# Designing a minibinder against a putative tRNA methyltransferase

The target is a putative tRNA (cytidine(34)-2'-O)-methyltransferase.

Target sequence: MGLTVVLIEPKIPPNTGNIARLCAATDTSLHLIEPLGFSLDDDELSRAGLDYWDAVDLWVHPSWKEFREAISRERCLYFSAHGRRSYWEAPYRENSVLVFGNETDGLPLRIREKHPERVFRIPMRPAVRSLNLATAVAVVLYEAIRQLGWDLDEEARVWDQISRGKVKC

Starting binder sequence: SEERRRRRREGRRQRRRQIRLLAVYLEIIEALLEEAEETGGDEIFIRVARRWKERFERRLERYIKQMARDAREDRRNQ

Co-folded model of the target and the binder:
Amino acid sequence: MGLTVVLIEPKIPPNTGNIARLCAATDTSLHLIEPLGFSLDDDELSRAGLDYWDAVDLWVHPSWKEFREAISRERCLYFSAHGRRSYWEAPYRENSVLVFGNETDGLPLRIREKHPERVFRIPMRPAVRSLNLATAVAVVLYEAIRQLGWDLDEEARVWDQISRGKVKC
Amino acid sequence: SEERRRRRREGRRQRRRQIRLLAVYLEIIEALLEEAEETGGDEIFIRVARRWKERFERRLERYIKQMARDAREDRRNQ
């Protein structure tokens, strides 16, 4: 139970950093598929420090194949400008895996062609061909949360009580 | 490849820290739920706190399974 965001071969550290914060804010697991265009030890990501690493459920995988072998096909939803249907129409479930490409190449063609019925797009006016990766993730993730009926204000109030529970000791 | 091994060791240390943290939060959540249920407490709190408990239990389970897999790989490489 819980959403997962997958970034395939992300290239730009600030985008991944913003997505990690977004995942922490929504208790979403973040999975990165190597090769990365940056080091996880570098200042741009590690500046979040202890709170960043304690707040996000982060996993790094050597390949898409290794990741995909552990996940049922029905959980994976893919997002690309080449999708046939709107991201509004994706069949979001509480355990959905939301898969995104990288800033340079988008979603790999092999993946787009293998599962075309599970590839969705964010509609845009013709003047714009794509969104920044972090923006696209935010739009899709919050639509999934909206369709699932999760009330993040209720979640936050309860989390505050849980995280402050050690004060009573 | 040495850097890859170093990243694996760092990842394992982080997962062990997270296991300890999750165990603490689960203990707190269980105590808070028990108190709320005994006092006829806030139904929203109970529902949402149970959801947090389930998320943390599943995450803890995933981390424990990964540690067991890592241990088997280490024995095989000896």
């Amino acid at each position: 139970m819980g959403l997962t965001v997958v970034l395939i071969e992300p290239k730009i550290p600030p985008n991944t950093g913003n997505i990690a914060r977004l995942c922490a804010a929504t208790d979403t697991s973040l999975h990165l598929i190597e090769p990365l265009g940056f080091s996880l030890d570098d200042d741009e990501l590690s500046r979040a420090g202890l709170d960043y690493w304690d707040a996000v459920d982060l996993w790094v995988h050597p390949s898409w194949k290794e990741f995909r072998e552990a996940i049922s096909r029905e959980r994976c939803l893919y997002f690309s400008a080449h999708g046939r249907r709107s991201y509004w129409e994706a069949p979001y479930r509480e355990n959905s895996v939301l898969v995104f490409g990288n800033e340079t190449d988008g979603l790999p063609l092999r993946i787009r062609e293998k599962h075309p019925e599970r590839v969705f797009r964010i509609p845009m006016r013709p003047a714009v061909r794509s969104l920044n990766l972090a923006t696209a993730v935010a739009v899709v993730l919050y639509e999934a949360i909206r369709q699932l009926g999760w009330d993040l204000d209720e979640e936050a109030r309860v989390w505050d009580q849980i995280s402050r529970g050690k004060v009573k000791c | 490849s040495e850097e890859r091994r170093r990243r694996r060791r760092e990842g394992r240390r982080q997962r062990r820290r997270q296991i300890r943290l999750l165990a603490v939060y689960l203990e707190i959540i269980e105590a808070l739920l028990e108190e709320a249920e005994e006092t006829g407490g806030d139904e929203i709190f109970i529902r949402v706190a149970r959801r947090w408990k389930e998320r943390f239990e599943r995450r803890l389970e995933r981390y424990i399974k990964q540690m067991a897999r890592d241990a088997r790989e280490d024995r095989r490489n000896q």

Every structure and binding outcome here comes from prediction, and nothing has been measured.

## Step 1

On the binder, Arg6 forms a salt bridge with target Asp41, Arg15 rests against target Trp59, Arg55 pairs with target Asp27 and Glu155, and Arg58 grazes target Met1. What does R6Y/R15Q/R55A/R58H do?

The predicted effect is negative, so the starting design remains the current lead. Ala55 only brushes target Met1 and Asp27, and the other new residues make no lasting contact. Lost charge pairing is a plausible cause, though no single substitution can be blamed.

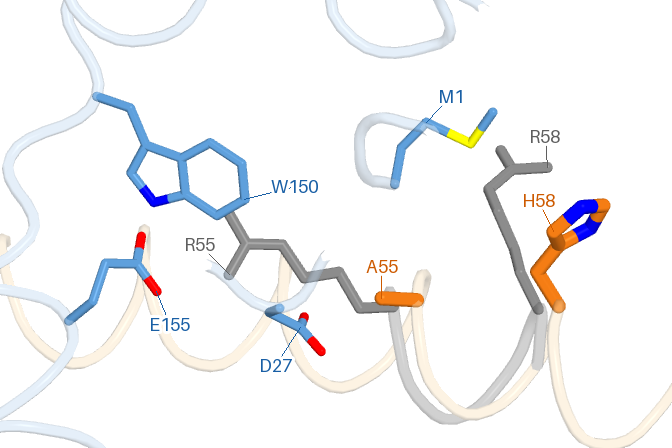
R55A and R58H near target Met1, Asp27, Trp150 and Glu155, with old side chains gray, new ones orange and target residues blue. Each close-up shows one of several predicted models, with close polar atoms joined by dashes; the text follows the consensus of the predictions, so the two can differ.

## Step 2

Binder Tyr63 hydrogen-bonds to target Asp57 and lies against both it and Trp59. How does Y63Q fare?

It scores below the current lead and is dropped. The model cannot place this binder with confidence, so there are no new contacts to explain the result.

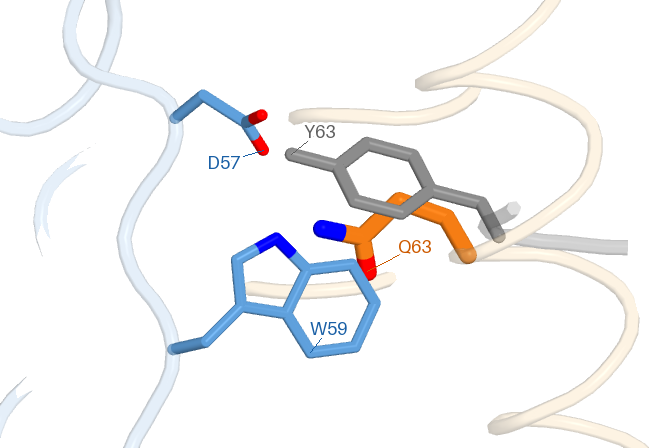
Y63Q beside target Asp57 and Trp59.

## Step 3

Binder Glu3 has no stable partner, Gln14 hydrogen-bonds to the backbone of target Trp53, and Ala49 grazes target Val158. Binder Trp52 hydrogen-bonds to target Glu155 and sits against Asp27, Val158, Trp159 and Ile162. What follows from E3M/Q14H/A49L/W52F?

This design comes out ahead in the prediction and becomes the current lead. Leu49 reaches target Val158 and Ile162, while Phe52 keeps the nonpolar contacts without the hydrogen bonds. His14 touches the target only lightly, and Met3 remains free. A better fit to the hydrophobic patch may be responsible, but the credit cannot be divided.

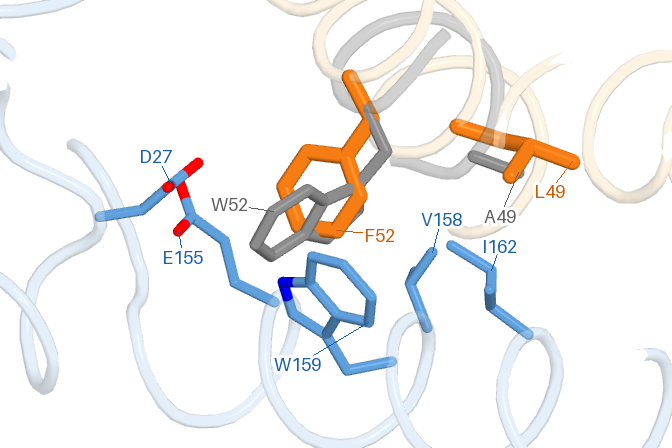
W52F and A49L with target Asp27, Glu155, Val158, Trp159 and Ile162.

## Step 4

Binder Met67 makes no lasting contact with the target. What is the effect of M67Q?

The prediction is essentially unchanged, and the current lead stays. Gln67 also finds no partner, which probably explains the indifference.

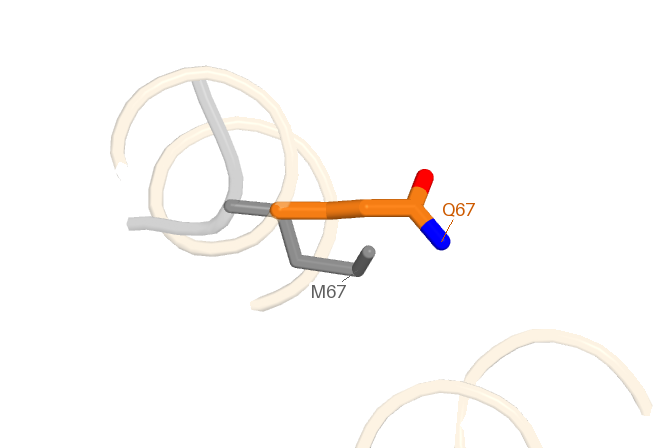
M67Q, with no target residue near enough to draw.

## Step 5

Binder Arg55 forms salt bridges with target Asp27 and Glu155 and a hydrogen bond to the Met1 backbone. Binder Tyr63 still meets target Asp57 and Trp59. How does R55N/Y63D compare?

It is less likely to bind, by the model, and is set aside. Asn55 hydrogen-bonds to target Asp27 but cannot form salt bridges, and Asp63 puts a negative charge beside target Asp57. Either change could be costly on this acidic surface.

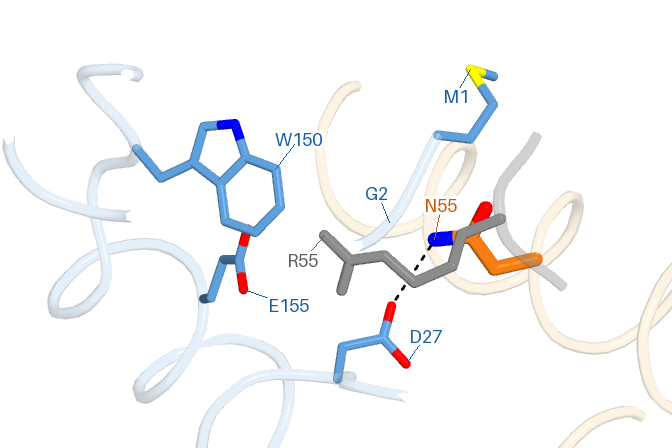
R55N near target Met1, Gly2, Asp27, Trp150 and Glu155.

## Step 6

Binder Leu32, on the first helix, lies against target Gln161 and Ile162. What happens with L32N?

The result is a predicted gain, and Asn32 joins the current lead. It touches only target Ile162, but its neighbors shift: binder Tyr25 reaches target Val167, Ile29 trades Ile162 for Trp159, and Phe45 gains Ile162. This repacking may matter more than the asparagine's own contact.

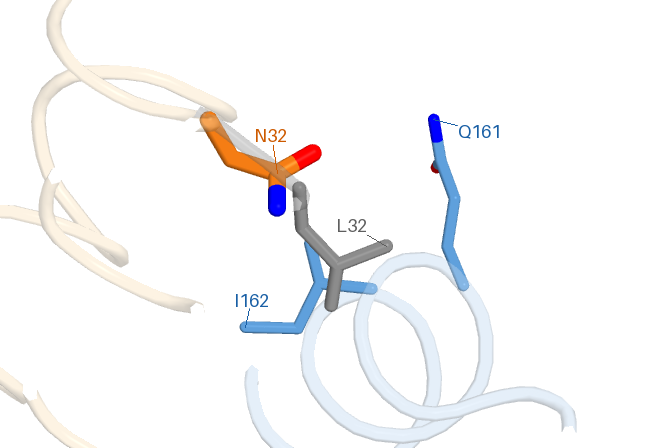
L32N beside target Gln161 and Ile162.

## Step 7

Binder Gln18 only skims target Asp54. What does Q18F bring?

The variant scores level with the current lead and is not kept. Phe18 spreads over target Ala55, Val56 and Asp57, yet the added contact brings no evident benefit here.

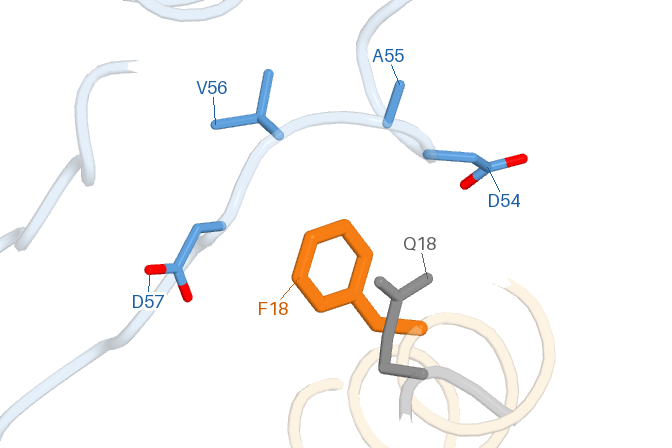
Q18F with target Asp54, Ala55, Val56 and Asp57.

## Step 8

Binder Glu10 has no consistent partner in the current lead. How does E10I turn out?

There is no clear predicted change, so Glu10 stays. Ile10 leans on target Asp41, but a nonpolar side chain presumably gains little from a carboxylate.

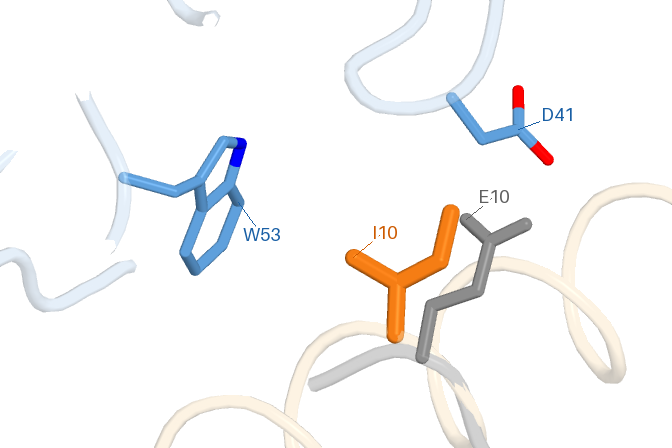
E10I near target Asp41 and Trp53, with the old binder overlaid on the new pose.

## Step 9

Binder Asn32 touches target Ile162, while Tyr63 hydrogen-bonds to target Asp57 and rests on Trp59. Where does N32M/Y63W land?

It comes out behind in the prediction and is discarded. Met32 contacts target Gln161 and Ile162, as leucine did, and the neighboring contacts gained in step 6 disappear. Trp63 keeps tyrosine's partners and adds target Leu58. The reversal around position 32 is a possible cause, though the tryptophan may contribute.

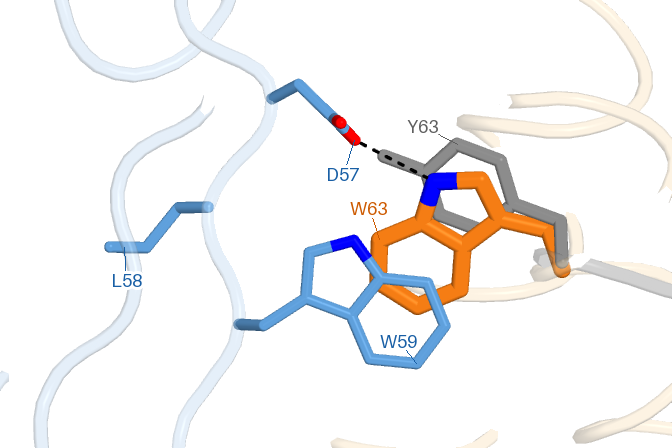
Y63W with target Asp57, Leu58 and Trp59.

## Step 10

Binder Leu49, on the second helix, nestles against target Val158 and Ile162. What does L49M do?

The model gives a predicted loss, and Leu49 is retained. Met49 has the same partners, so the contacts offer no explanation. Branched leucine may simply fit better than flexible methionine.

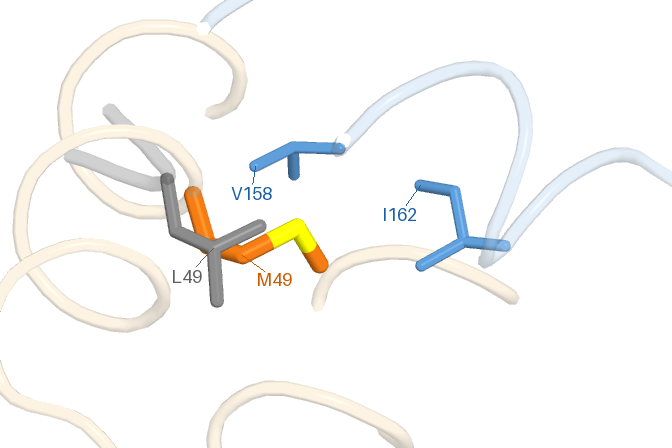
L49M against target Val158 and Ile162.

## Step 11

Binder Arg17 forms a salt bridge with target Asp54. How does R17H compare?

The two score about the same, leaving the current lead in place. His17 merely brushes target Asp54, which suggests that this salt bridge contributes little.

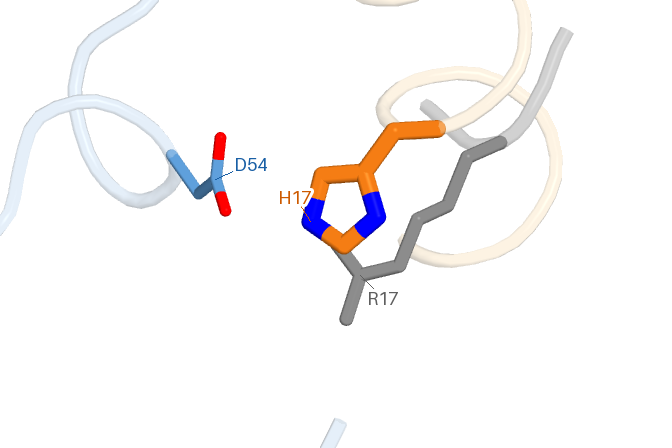
R17H beside target Asp54.

## Step 12

Binder Val48 sits against target Glu154, Glu155 and Val158. What comes of V48Y?

Here the predicted effect is negative, and Val48 stays. Tyr48 additionally reaches target Trp150, but binder Leu49 loses target Val158 and binder Arg51 loses its salt bridge to target Glu155. The large ring probably crowds the interface.

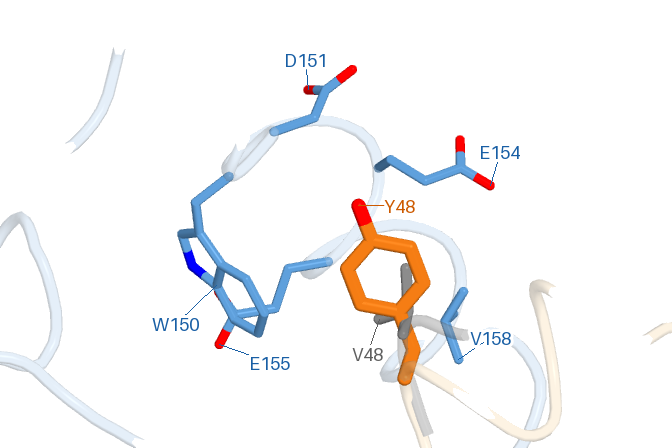
V48Y among target Trp150, Asp151, Glu154, Glu155 and Val158.

## Step 13

In the current lead, binder Arg7 pairs with target Asp41. What is the effect of R7N?

The variant is more likely to bind, by the model, and takes over as the current lead. Asn7 hydrogen-bonds to target Ser39 and the backbone of Phe38 and Leu40. Binder Met3 now meets target Phe38 and Ser39, and binder Arg4 meets target Glu34. The short amide seems to let this end of the helix settle against the target loop.

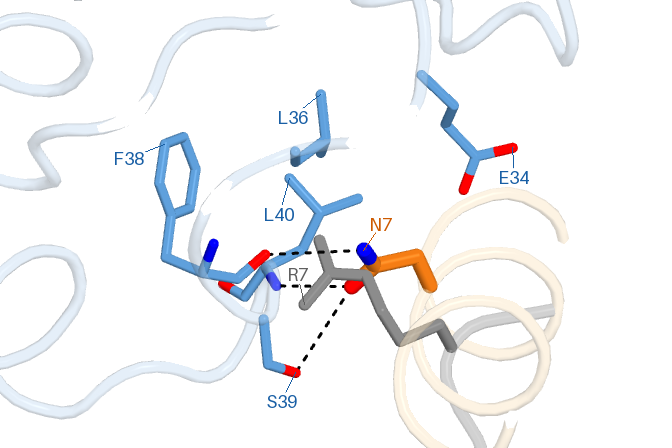
R7N near target Glu34, Leu36, Phe38, Ser39 and Leu40, with the old binder overlaid on the new pose.

## Step 14

Binder Gln18 now hydrogen-bonds to the backbone of target Asp54. Binder Tyr63 hydrogen-bonds to target Asp57 and the Leu58 backbone, and rests on Trp59. How does Q18F/Y63S fare?

It scores above the current lead, and both substitutions are carried forward. Phe18 covers target Ala55, Val56 and Asp57, while Ser63 just grazes Trp59. Binder Arg15 takes up bonds to target Asp57 and the Leu58 backbone, perhaps using room that tyrosine vacated. Q18F alone was neutral on an earlier lead and Y63S is untested alone, so the gain belongs to the pair.

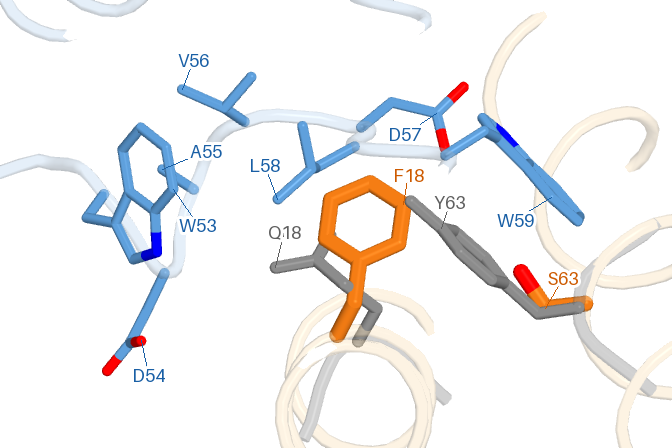
Q18F and Y63S along target residues Trp53 to Trp59.

## Step 15

Binder Gly11 skims target Leu40, Phe18 covers target Ala55 to Asp57, and Leu49 meets target Val158 and Ile162. Binder Arg55 holds target Met1, Asp27 and Glu155. What does G11Y/F18R/L49F/R55F do?

The combination is a predicted loss and is not adopted. Tyr11 reaches target Leu58, Trp59 and Val60, and Arg18 hydrogen-bonds to the backbone of target Asp54 and Ala55. However, Phe49 trades target Ile162 for Gln161, and both Phe55 and binder Arg15 are left without salt bridges. These losses may outweigh the additions, though none is isolated.

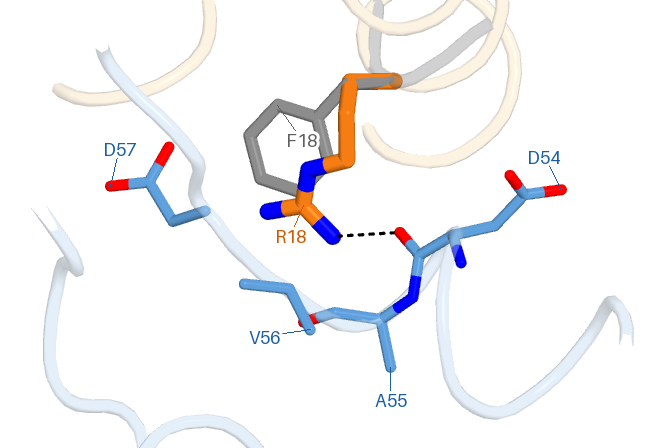
F18R beside target Asp54, Ala55, Val56 and Asp57.

## What this target wants from a binder

The best design, from step 14, carries E3M/R7N/Q14H/Q18F/L32N/A49L/W52F/Y63S. It scores far above the start, with a confidently predicted interface.

Final binder sequence: SEMRRRNRREGRRHRRRFIRLLAVYLEIIEANLEEAEETGGDEIFIRVLRRFKERFERRLERSIKQMARDAREDRRNQ

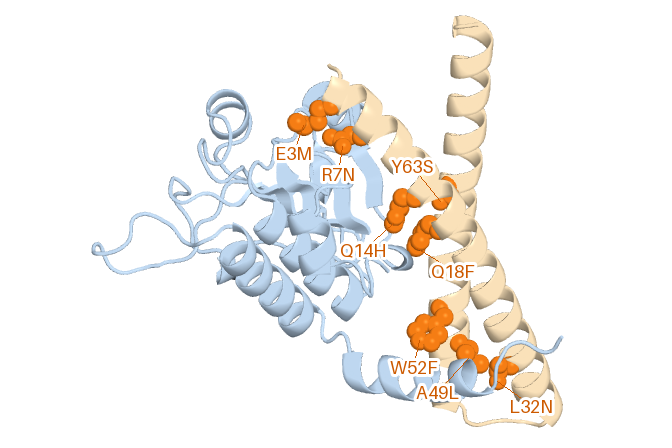
The final complex, with the target pale blue, the binder pale orange and side chains that differ from the start as orange spheres.

The predictions favor a snug hydrophobic face against target Val158, Trp159 and Ile162, supplied by binder Tyr25, Ile28, Ile29, Phe45, Val48, Leu49, Phe52 and Phe56. At its edge, binder position 32 does better with asparagine than leucine.

They also favor arginines facing the target's acidic residues: binder Arg55 at Asp27 and Glu155, Arg59 at Asp27 and Asp57, and Arg15 at Asp57. Every step replacing Arg55 loses ground, although always alongside other substitutions. The target loop from Phe38 to Leu40 is better served by a short, hydrogen-bonding asparagine at binder position 7 than by arginine. Near target Ala55 to Trp59, binder Phe18 and Ser63 are favored together.

On the binder, the predictions argue against tyrosine at 48, methionine at 49 and glutamine at 63, and less directly against a negative charge beside target Asp57. The substitutions tried at binder positions 10, 17 and 67 make little predicted difference.